# Reading a Nanobody Interface on a Glycogen-Binding Domain

## The starting interface

The target is an AMP-activated protein kinase glycogen-binding domain-containing protein from the PVC group of bacteria; the sequence shown may be only one domain of it. The binder is a nanobody, a single antibody domain that reaches its target mainly through three loops, CDR1, CDR2 and CDR3. The structures here are predicted, and the binding outcomes are computed from them, not measured. Numbering simply runs along each chain, without an antibody scheme.

Target sequence: MKPLKQGKTKAAVEKSTRKTFLLTAAPGSEVYIAGTMNKWNPKQHKMKDTRNNGKYTITLMLPKGLYEYKFVVNGNWQVDPDCQNWVRNPMGTLNSIVNVD

Starting binder sequence: QVQLQESGGGLVQSGGSLRLSCAASRNISSFYAIGWYRQAPGNQRELVASIEGGGSTYYVDSVKGRFTISRDIAENTVYLQMNSLNPEDTAVYYCKGGGYFDGEFEGYWGKGTQVTVSS

Computed backbone of the complex, before any changes:
Amino acid sequence: MKPLKQGKTKAAVEKSTRKTFLLTAAPGSEVYIAGTMNKWNPKQHKMKDTRNNGKYTITLMLPKGLYEYKFVVNGNWQVDPDCQNWVRNPMGTLNSIVNVD
Amino acid sequence: QVQLQESGGGLVQSGGSLRLSCAASRNISSFYAIGWYRQAPGNQRELVASIEGGGSTYYVDSVKGRFTISRDIAENTVYLQMNSLNPEDTAVYYCKGGGYFDGEFEGYWGKGTQVTVSS
């Protein structure tokens, strides 16, 4: 009798968790997050300032793992100023990095 | 199509200065980053300096204090001011822009401009 075969679906069972990103920017800004979670698409994940007080948020369901990201504010790329973890990208600037566990 | 065009290279004596320009066909603030690279004969192309869309800059140690990257958004151009040049700065200088254009995140290179620093 062969051993029980369960390994093929284990990656598909890895739970996604909620990860909320926050950025302070001028009210009325157009704010996105881009990173390894969305192939660096700066127009896919729009952040919302629901209170019109310059606090932009988005909550993503992300598999456990390490993510590099930046914010895109009115078309301008920037690091997360509140994130203390960075990695240098190949163009020498910094990407913010977060571990979703 | 994203296009980058360098200019401003030439021959200069040691201790001299040059300013390179990189004109872009897209708004320079919408790039993930724009950087200057250089390649001397027989060497790999190496990063020199970069600027991200939000204005933050980066320099490799060998050029800090001598080179300044800057931009003029109205002219859609990124500059590299190179001061206190020495013969080891001799290379072809390339502008590279990274960004998400036309549905994909890609790097785009200019054709390069020669900088020659004589002794």

The binder sits across a surface built from target strands and loops. In CDR1, Y32 lies against the target's W40, K70, W77 and N89, with H-bonds to N89 and N95, while the backbone of S30 H-bonds to W77. In CDR2, E52 forms a salt bridge with the target's K70 and touches T93, G54 pairs backbone to backbone with W77, S50 H-bonds to the backbone of M91, and Y58 covers R88 and G92. In CDR3, K96 rests on the target's M91, Y100 contacts W40, N41 and P42 and H-bonds to N41, and F105 meets W40. Binder residues A33 and L47 also touch M91.

Each variant below is made from the current lead, the best design so far, and compared with it. The starting design is the first lead.

## M91, W77 and the R88–G92 edge

Q: Characterise the effect of G98L on binding to the target.

A: Binding is predicted to improve, and G98L becomes the current lead. G98, in CDR3, has no side chain and only grazes the target's M91. L98 makes firm contact with it. The likely reason is simple: a greasy side chain now meets a greasy target residue.

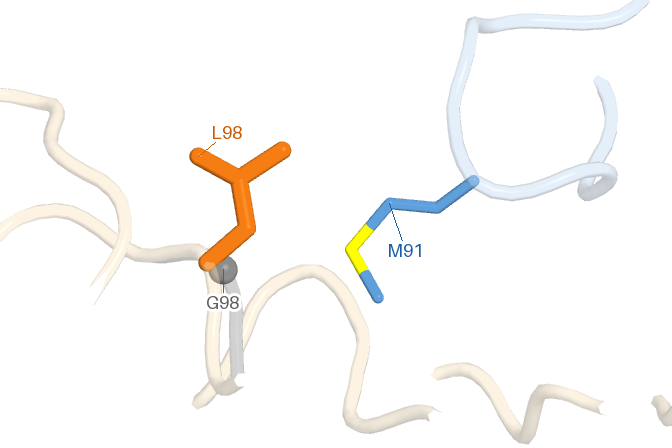
Close-up of G98L beside the target's M91, with the old side chain in gray, the new one in orange and the target residue in blue. These views use one predicted model apiece and draw its polar contacts as dashes; the discussion ignores those that don't recur across predictions.

Q: What do S29G and Y32K, made together, do to binding?

A: They weaken it, by prediction, and the lead stays as it was. In CDR1, G29 keeps a light touch on the target's G75 but loses N76 and W77. K32 still lies against W40, K70 and W77 and H-bonds to N95, yet it gives up N89. The S30 backbone H-bond to W77 disappears too. K32 probably suffers from bringing a positive charge close to the target's K70, though the pair cannot be separated here.

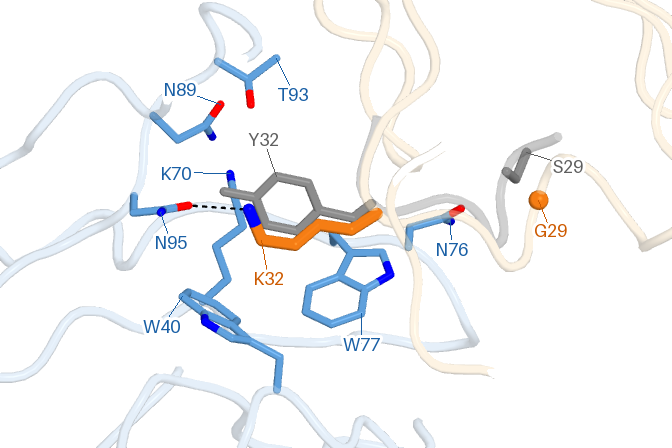
Close-up of Y32K and S29G, with the target's W40, K70, N76, W77, N89, T93 and N95.

Q: Should I prioritize Y58T when choosing which binders to make?

A: No, deprioritize it; binding is predicted to fall, and the lead is kept. In CDR2, Y58 spreads over the target's R88 and G92. T58 H-bonds to the backbone of G92 and still touches that residue, but no longer reaches R88. Y37 also gains an H-bond to the backbone of the target's P90. The new H-bonds apparently do not make up for the smaller contact surface.

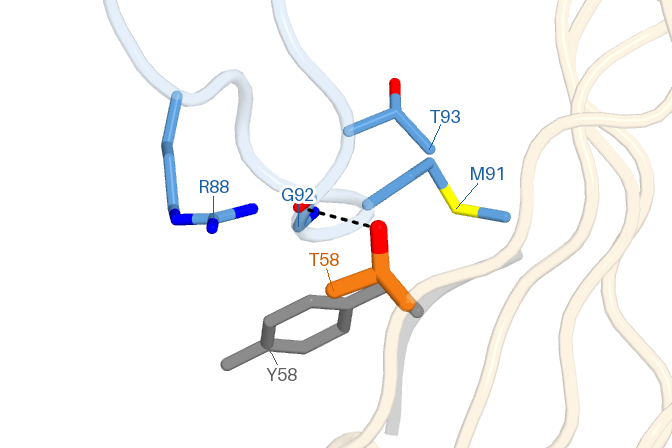
Close-up of Y58T, with the target's R88, M91, G92 and T93.

## Around W40, and back to CDR2

Q: Tag the Y100I variant with one of: better, worse, tie.

A: Worse, and by a wide margin in the predictions; the lead stands. Y100, in CDR3, contacts the target's W40, N41 and P42 and H-bonds to N41. I100 sits on W40 and W77 instead, and the S30 backbone H-bond to W77 is lost as well. Isoleucine cannot replace the tyrosine's H-bond, which probably matters beside a polar residue like N41.

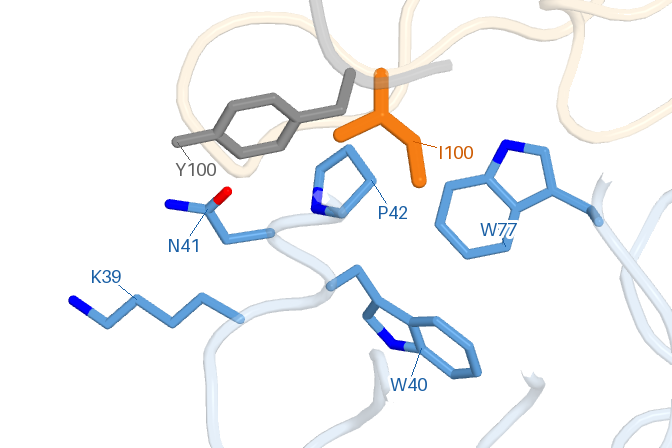
Close-up of Y100I, with the target's K39, W40, N41, P42 and W77.

Q: Say what G53E and Y58R together do to the interaction with the target.

A: They are predicted to loosen it greatly, so the lead is unchanged. Both lie in CDR2. G53 only brushes the target's N76 and W77, while Y58 covers R88 and G92. With both mutations, the model cannot place the binder reliably, so there are no new contacts to read. R58 would bring a positive charge towards the target's R88, a plausible source of repulsion, but E53 may contribute too.

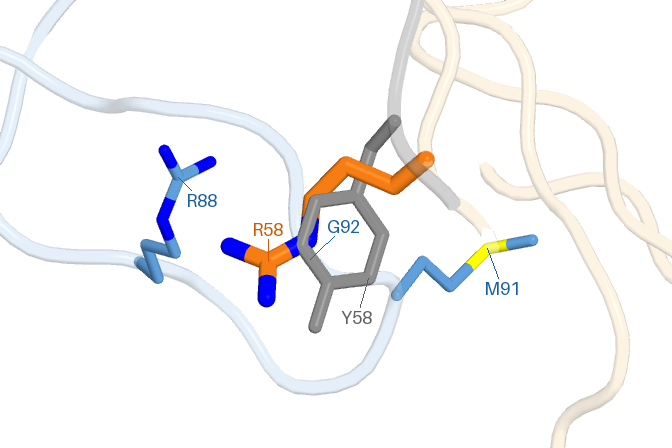
Close-up of Y58R, with the target's R88, M91 and G92.

Q: How does K96S change affinity for the target?

A: It probably lowers it, on the computed evidence, and the lead stays in place. K96, in CDR3, lays its long side chain against the target's M91. S96 is much shorter and makes only slight contact there. Y37 again gains its H-bond to the backbone of P90, without rescuing the variant. Lost reach is the likely problem.

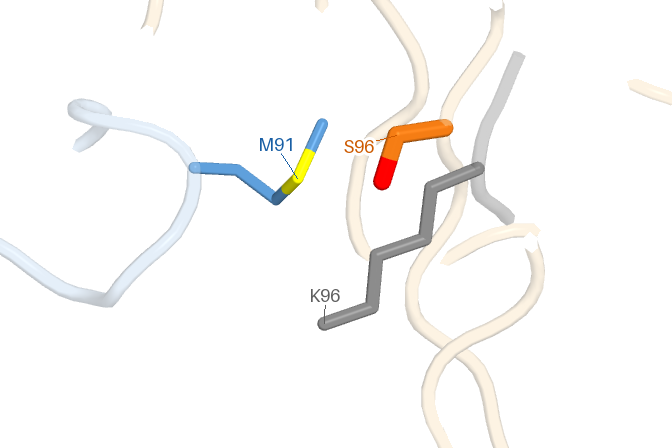
Close-up of K96S beside the target's M91.

Q: Characterise the effect of S30A and Y100L, made together, on binding to the target.

A: Binding is predicted to suffer badly, and the lead is retained. In the lead, the backbone of S30 in CDR1 H-bonds to the target's W77, while Y100 in CDR3 holds W40, N41 and P42. The variant yields no trustworthy placement, so neither new contact can be described. L100, like I100 before it, lacks the polar group that pairs with N41, but S30A could share the blame.

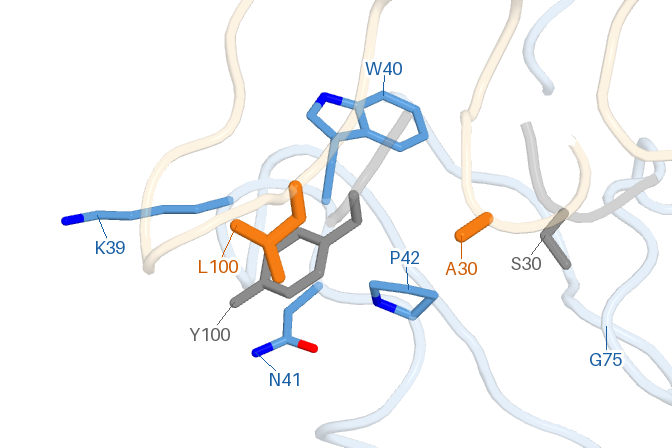
Close-up of Y100L and S30A, with the target's K39, W40, N41, P42 and G75.

## Between K70, T93 and W40

Q: What does Y32F do to binding?

A: It strengthens binding, by prediction, and becomes the new lead, which now carries L98 and F32. In CDR1, F32 keeps all of Y32's contacts with the target's W40, K70, W77 and N89, but gives up the H-bonds to N89 and N95. The ring seems to be the useful part here, with the hydroxyl dispensable next to two tryptophans.

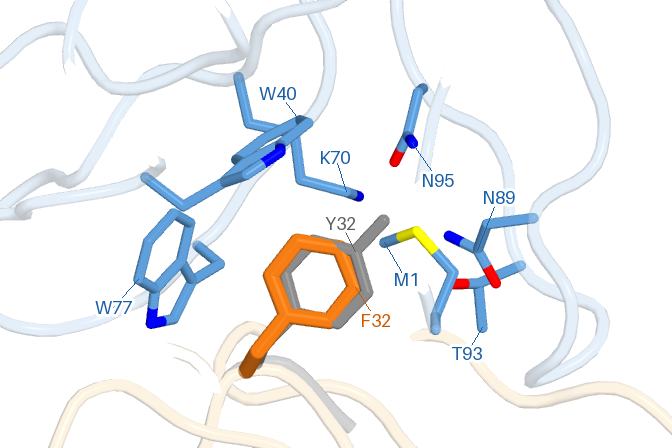
Close-up of Y32F, with the target's M1, W40, K70, W77, N89, T93 and N95.

Q: Should I prioritize E52M when choosing which binders to make?

A: No, deprioritize it; binding is predicted to fall sharply, and the lead holds. E52, in CDR2, forms a salt bridge with the target's K70 and touches T93. M52 touches both residues but carries no charge. Losing the negative charge near a lysine is the probable cost.

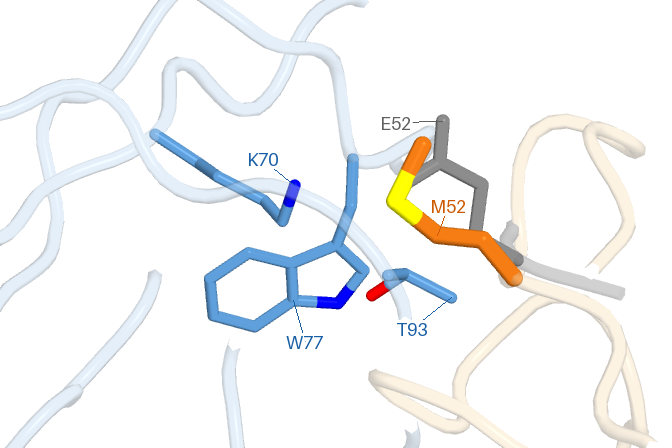
Close-up of E52M, with the target's K70, W77 and T93.

Q: Tag the F105D variant with one of: better, worse, tie.

A: Worse, with a large predicted drop, so the lead remains. F105, in CDR3, lies against the target's W40. D105 still contacts W40, and S50 picks up contact with M91. Contact alone evidently isn't enough: a charged side chain is probably a poor partner for the tryptophan's largely nonpolar ring.

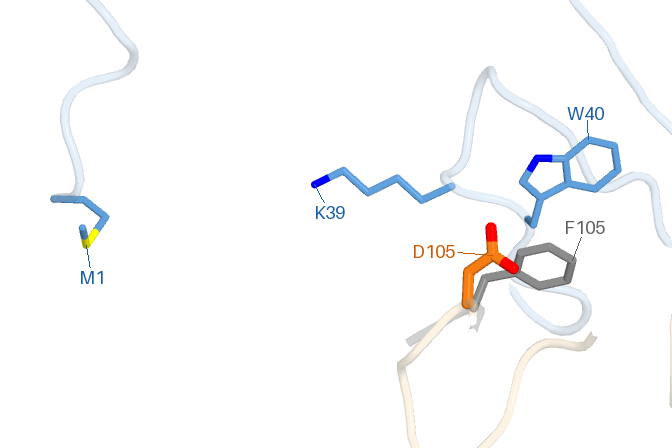
Close-up of F105D, with the target's M1, K39 and W40.

## CDR1 and CDR3 beside W77 and N41

Q: Say what F32Y and G35H together do to the interaction with the target.

A: They are predicted to loosen it severely, and the lead does not change. In CDR1, Y32 brings H-bonds to the target's T93 and N95 but swaps contact with N89 for T93. H35 presses on M91, which G35 merely grazes. E52 gains an H-bond to the backbone of L94, while A33, Y37 and K96 all lose M91. The bulk of H35 may be crowding them out, although F32Y is also in play.

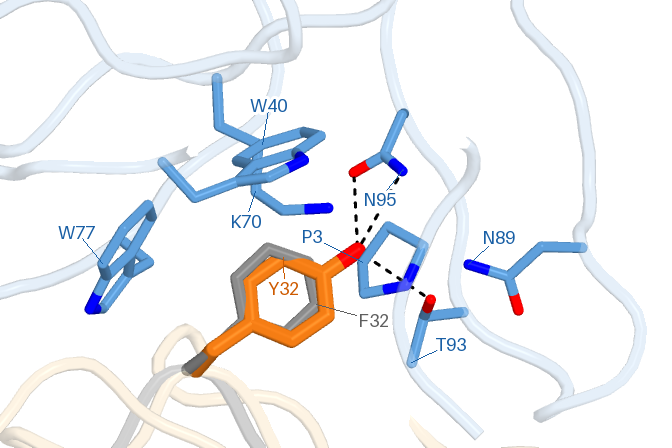
Close-up of F32Y, with the target's P3, W40, K70, W77, N89, T93 and N95.

Q: How does Y100N change affinity for the target?

A: It probably lowers it, according to the predictions, and the lead stays. N100, in CDR3, still contacts the target's W40 and N41 and H-bonds to the backbone of K39, but loses P42 and the H-bond to N41. Elsewhere, E104 gains a salt bridge with K39 and S50 gains contact with M91, while K96 loses M91. Asparagine is polar but has no aromatic ring, which likely leaves this spot underfilled.

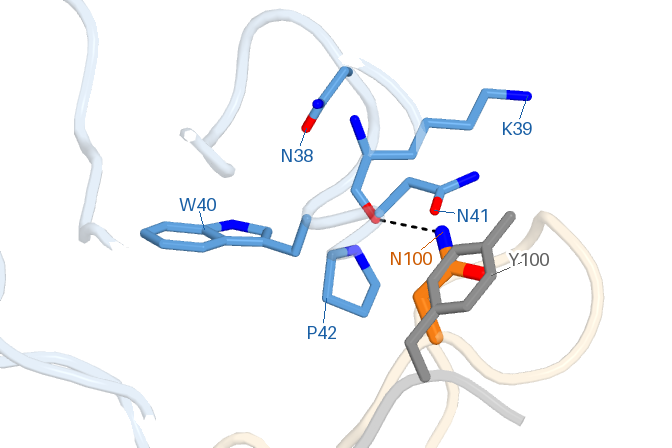
Close-up of Y100N, with the target's N38, K39, W40, N41 and P42.

Q: Characterise the effect of F32Y and A33S, made together, on binding to the target.

A: Binding is predicted to suffer, and the lead is kept. Y32 recovers its H-bonds to the target's N89 and N95 and keeps the ring contacts of F32. S33 still touches M91, and S50 now does too. The contacts, if anything, look richer, so they do not explain the result. S33 is more polar than alanine against M91, which may count, but the two mutations are not separated.

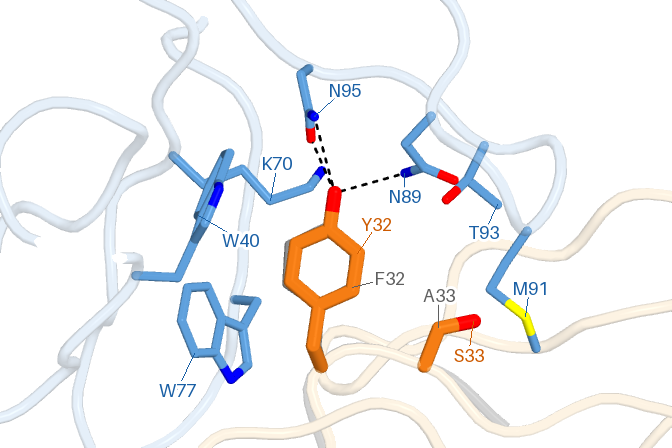
Close-up of F32Y and A33S, with the target's W40, K70, W77, N89, M91, T93 and N95.

## CDR2 along M91, T93 and W77

Q: What do F31L and S50V, made together, do to binding?

A: They weaken it greatly, by prediction, and the lead stands. F31, in CDR1, passes close to the target's W77 with little contact, while S50, in CDR2, H-bonds to the backbone of M91. The model finds no dependable placement for this variant. V50 cannot make the serine's H-bond, a likely handicap, though F31L may matter as well.

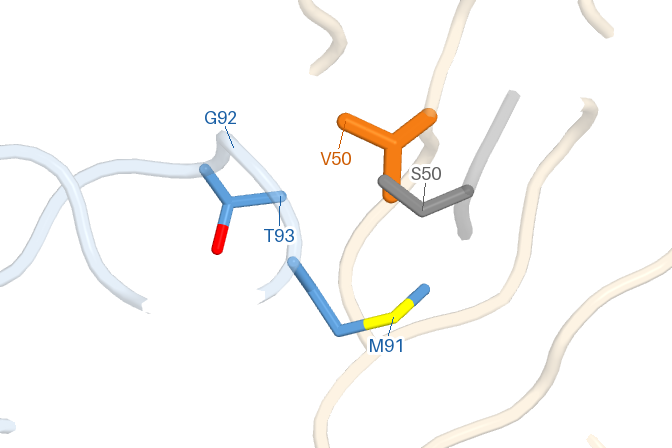
Close-up of S50V, with the target's M91, G92 and T93.

Q: Should I prioritize E52D and G54E, as a pair, when choosing which binders to make?

A: Yes, prioritize them; binding is predicted to rise by a large margin, and the pair joins L98 and F32 in the new lead. In CDR2, D52 keeps contact with the target's T93 but loses the salt bridge with K70. E54 gives up G54's backbone pairing with W77, and instead touches Q78 and H-bonds to the backbone of V79. S29 gains an H-bond to N76, and F105 adds W77 to its contact with W40. In exchange, F32 loses N89, Y37 loses M91 and Y100 loses W40. E54's new polar contacts probably help, but the credit cannot be divided between the two.

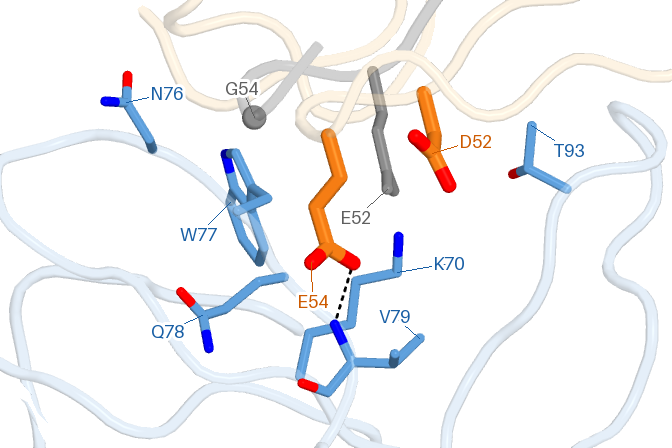
Close-up of E52D and G54E, with the target's K70, N76, W77, Q78, V79 and T93.

## M91 and the W40–W77 face

Q: Tag the G35K variant with one of: better, worse, tie.

A: Worse, far worse in the predictions, and the lead is unchanged. G35, in CDR1, barely meets the target's M91. With K35 the binder can no longer be positioned with confidence, so the contacts are unknown. A long, charged side chain probably does not fit where glycine leaves so little room.

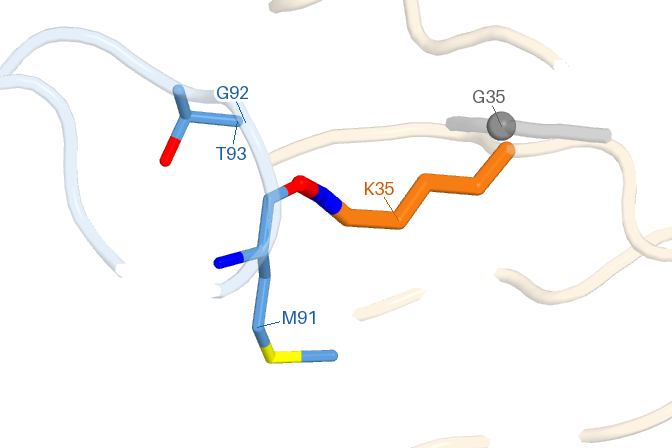
Close-up of G35K, with the target's M91, G92 and T93.

Q: Say what F105Y does to the interaction with the target.

A: It is predicted to loosen it markedly, so the lead stays. Y105, in CDR3, keeps the target's W40 but drops W77. S29 loses its H-bond to N76, while Y100 regains contact with W40. The added hydroxyl is the only chemical change, and its polarity may be unwelcome between two tryptophans.

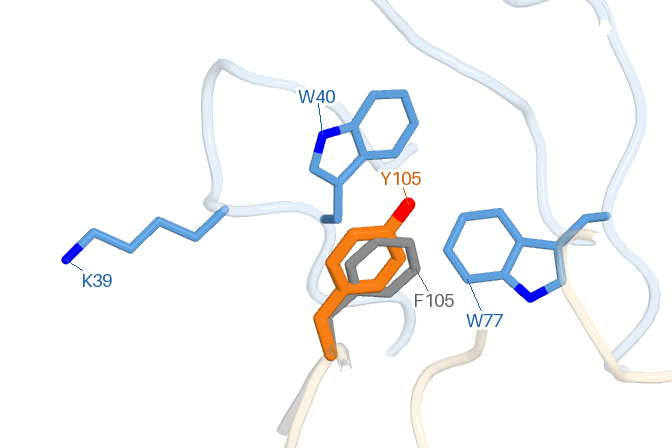
Close-up of F105Y, with the target's K39, W40 and W77.

Q: How does F31R change affinity for the target?

A: It probably lowers it a great deal, as computed, and the lead is not replaced. Like F31, R31 in CDR1 has only faint contact with the target's W77. The losses appear elsewhere: S29 no longer H-bonds to N76, and F105 no longer touches W77, though Y100 regains W40. Swapping an aromatic ring for a positive charge may disturb the loop, but the direct contacts do not show how.

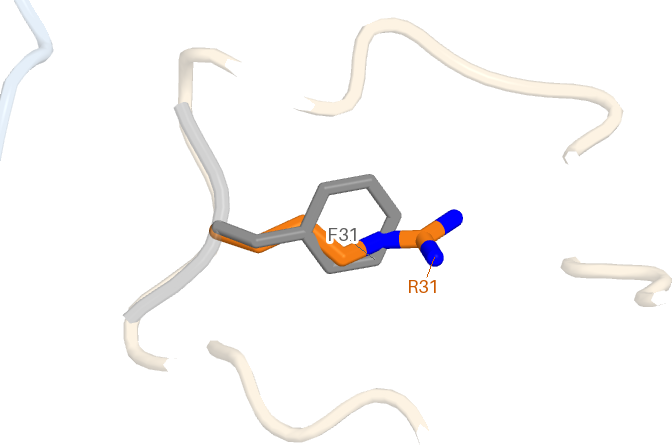
Close-up of F31R, where no target residue is close enough to be drawn.

## The final design

The best design overall is the lead from the E52D and G54E pair. It differs from the start by Y32F, E52D, G54E and G98L. It is predicted to bind far better than the starting design, with a confidently modelled interface.

Final binder sequence: QVQLQESGGGLVQSGGSLRLSCAASRNISSFFAIGWYRQAPGNQRELVASIDGEGSTYYVDSVKGRFTISRDIAENTVYLQMNSLNPEDTAVYYCKGLGYFDGEFEGYWGKGTQVTVSS

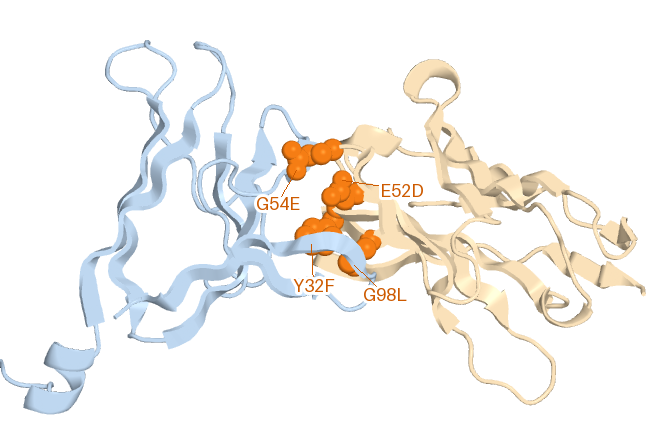
The whole final complex, with the target in pale blue, the binder in pale orange and the side chains that differ from the start as orange spheres.

## What this target wants from a binder

The predictions favor aromatic rings over the target's two tryptophans, W40 and W77. Position 32 does best with phenylalanine: lysine arrives with a weaker variant, and so does each return to tyrosine, always alongside a second mutation. Position 105 also favors phenylalanine, since both aspartate and tyrosine cost a great deal.

Position 100 favors tyrosine, which combines a ring with an H-bond to the target's N41. Isoleucine and asparagine each supply only part of that, and both fall short. Position 58 favors a broad tyrosine over the target's R88 and G92; threonine is too small, and arginine is a doubtful choice beside R88.

Around the target's M91, leucine at 98 and the long lysine at 96 are favored. Position 35 is best left as glycine, as both larger replacements come with steep losses. Serine at 50 looks worth keeping for its H-bond to M91's backbone, though its replacement is tested only alongside F31L.

In CDR2, keep an acid at 52, near the target's K70, and consider glutamate at 54 to reach Q78 and V79; the gain belongs to D52 and E54 as a pair. Avoid positive charge near K70 and R88, polar or charged groups against the tryptophans, and bulk at position 35. Above all, don't count contacts alone: several variants gain H-bonds and are still predicted to bind less well.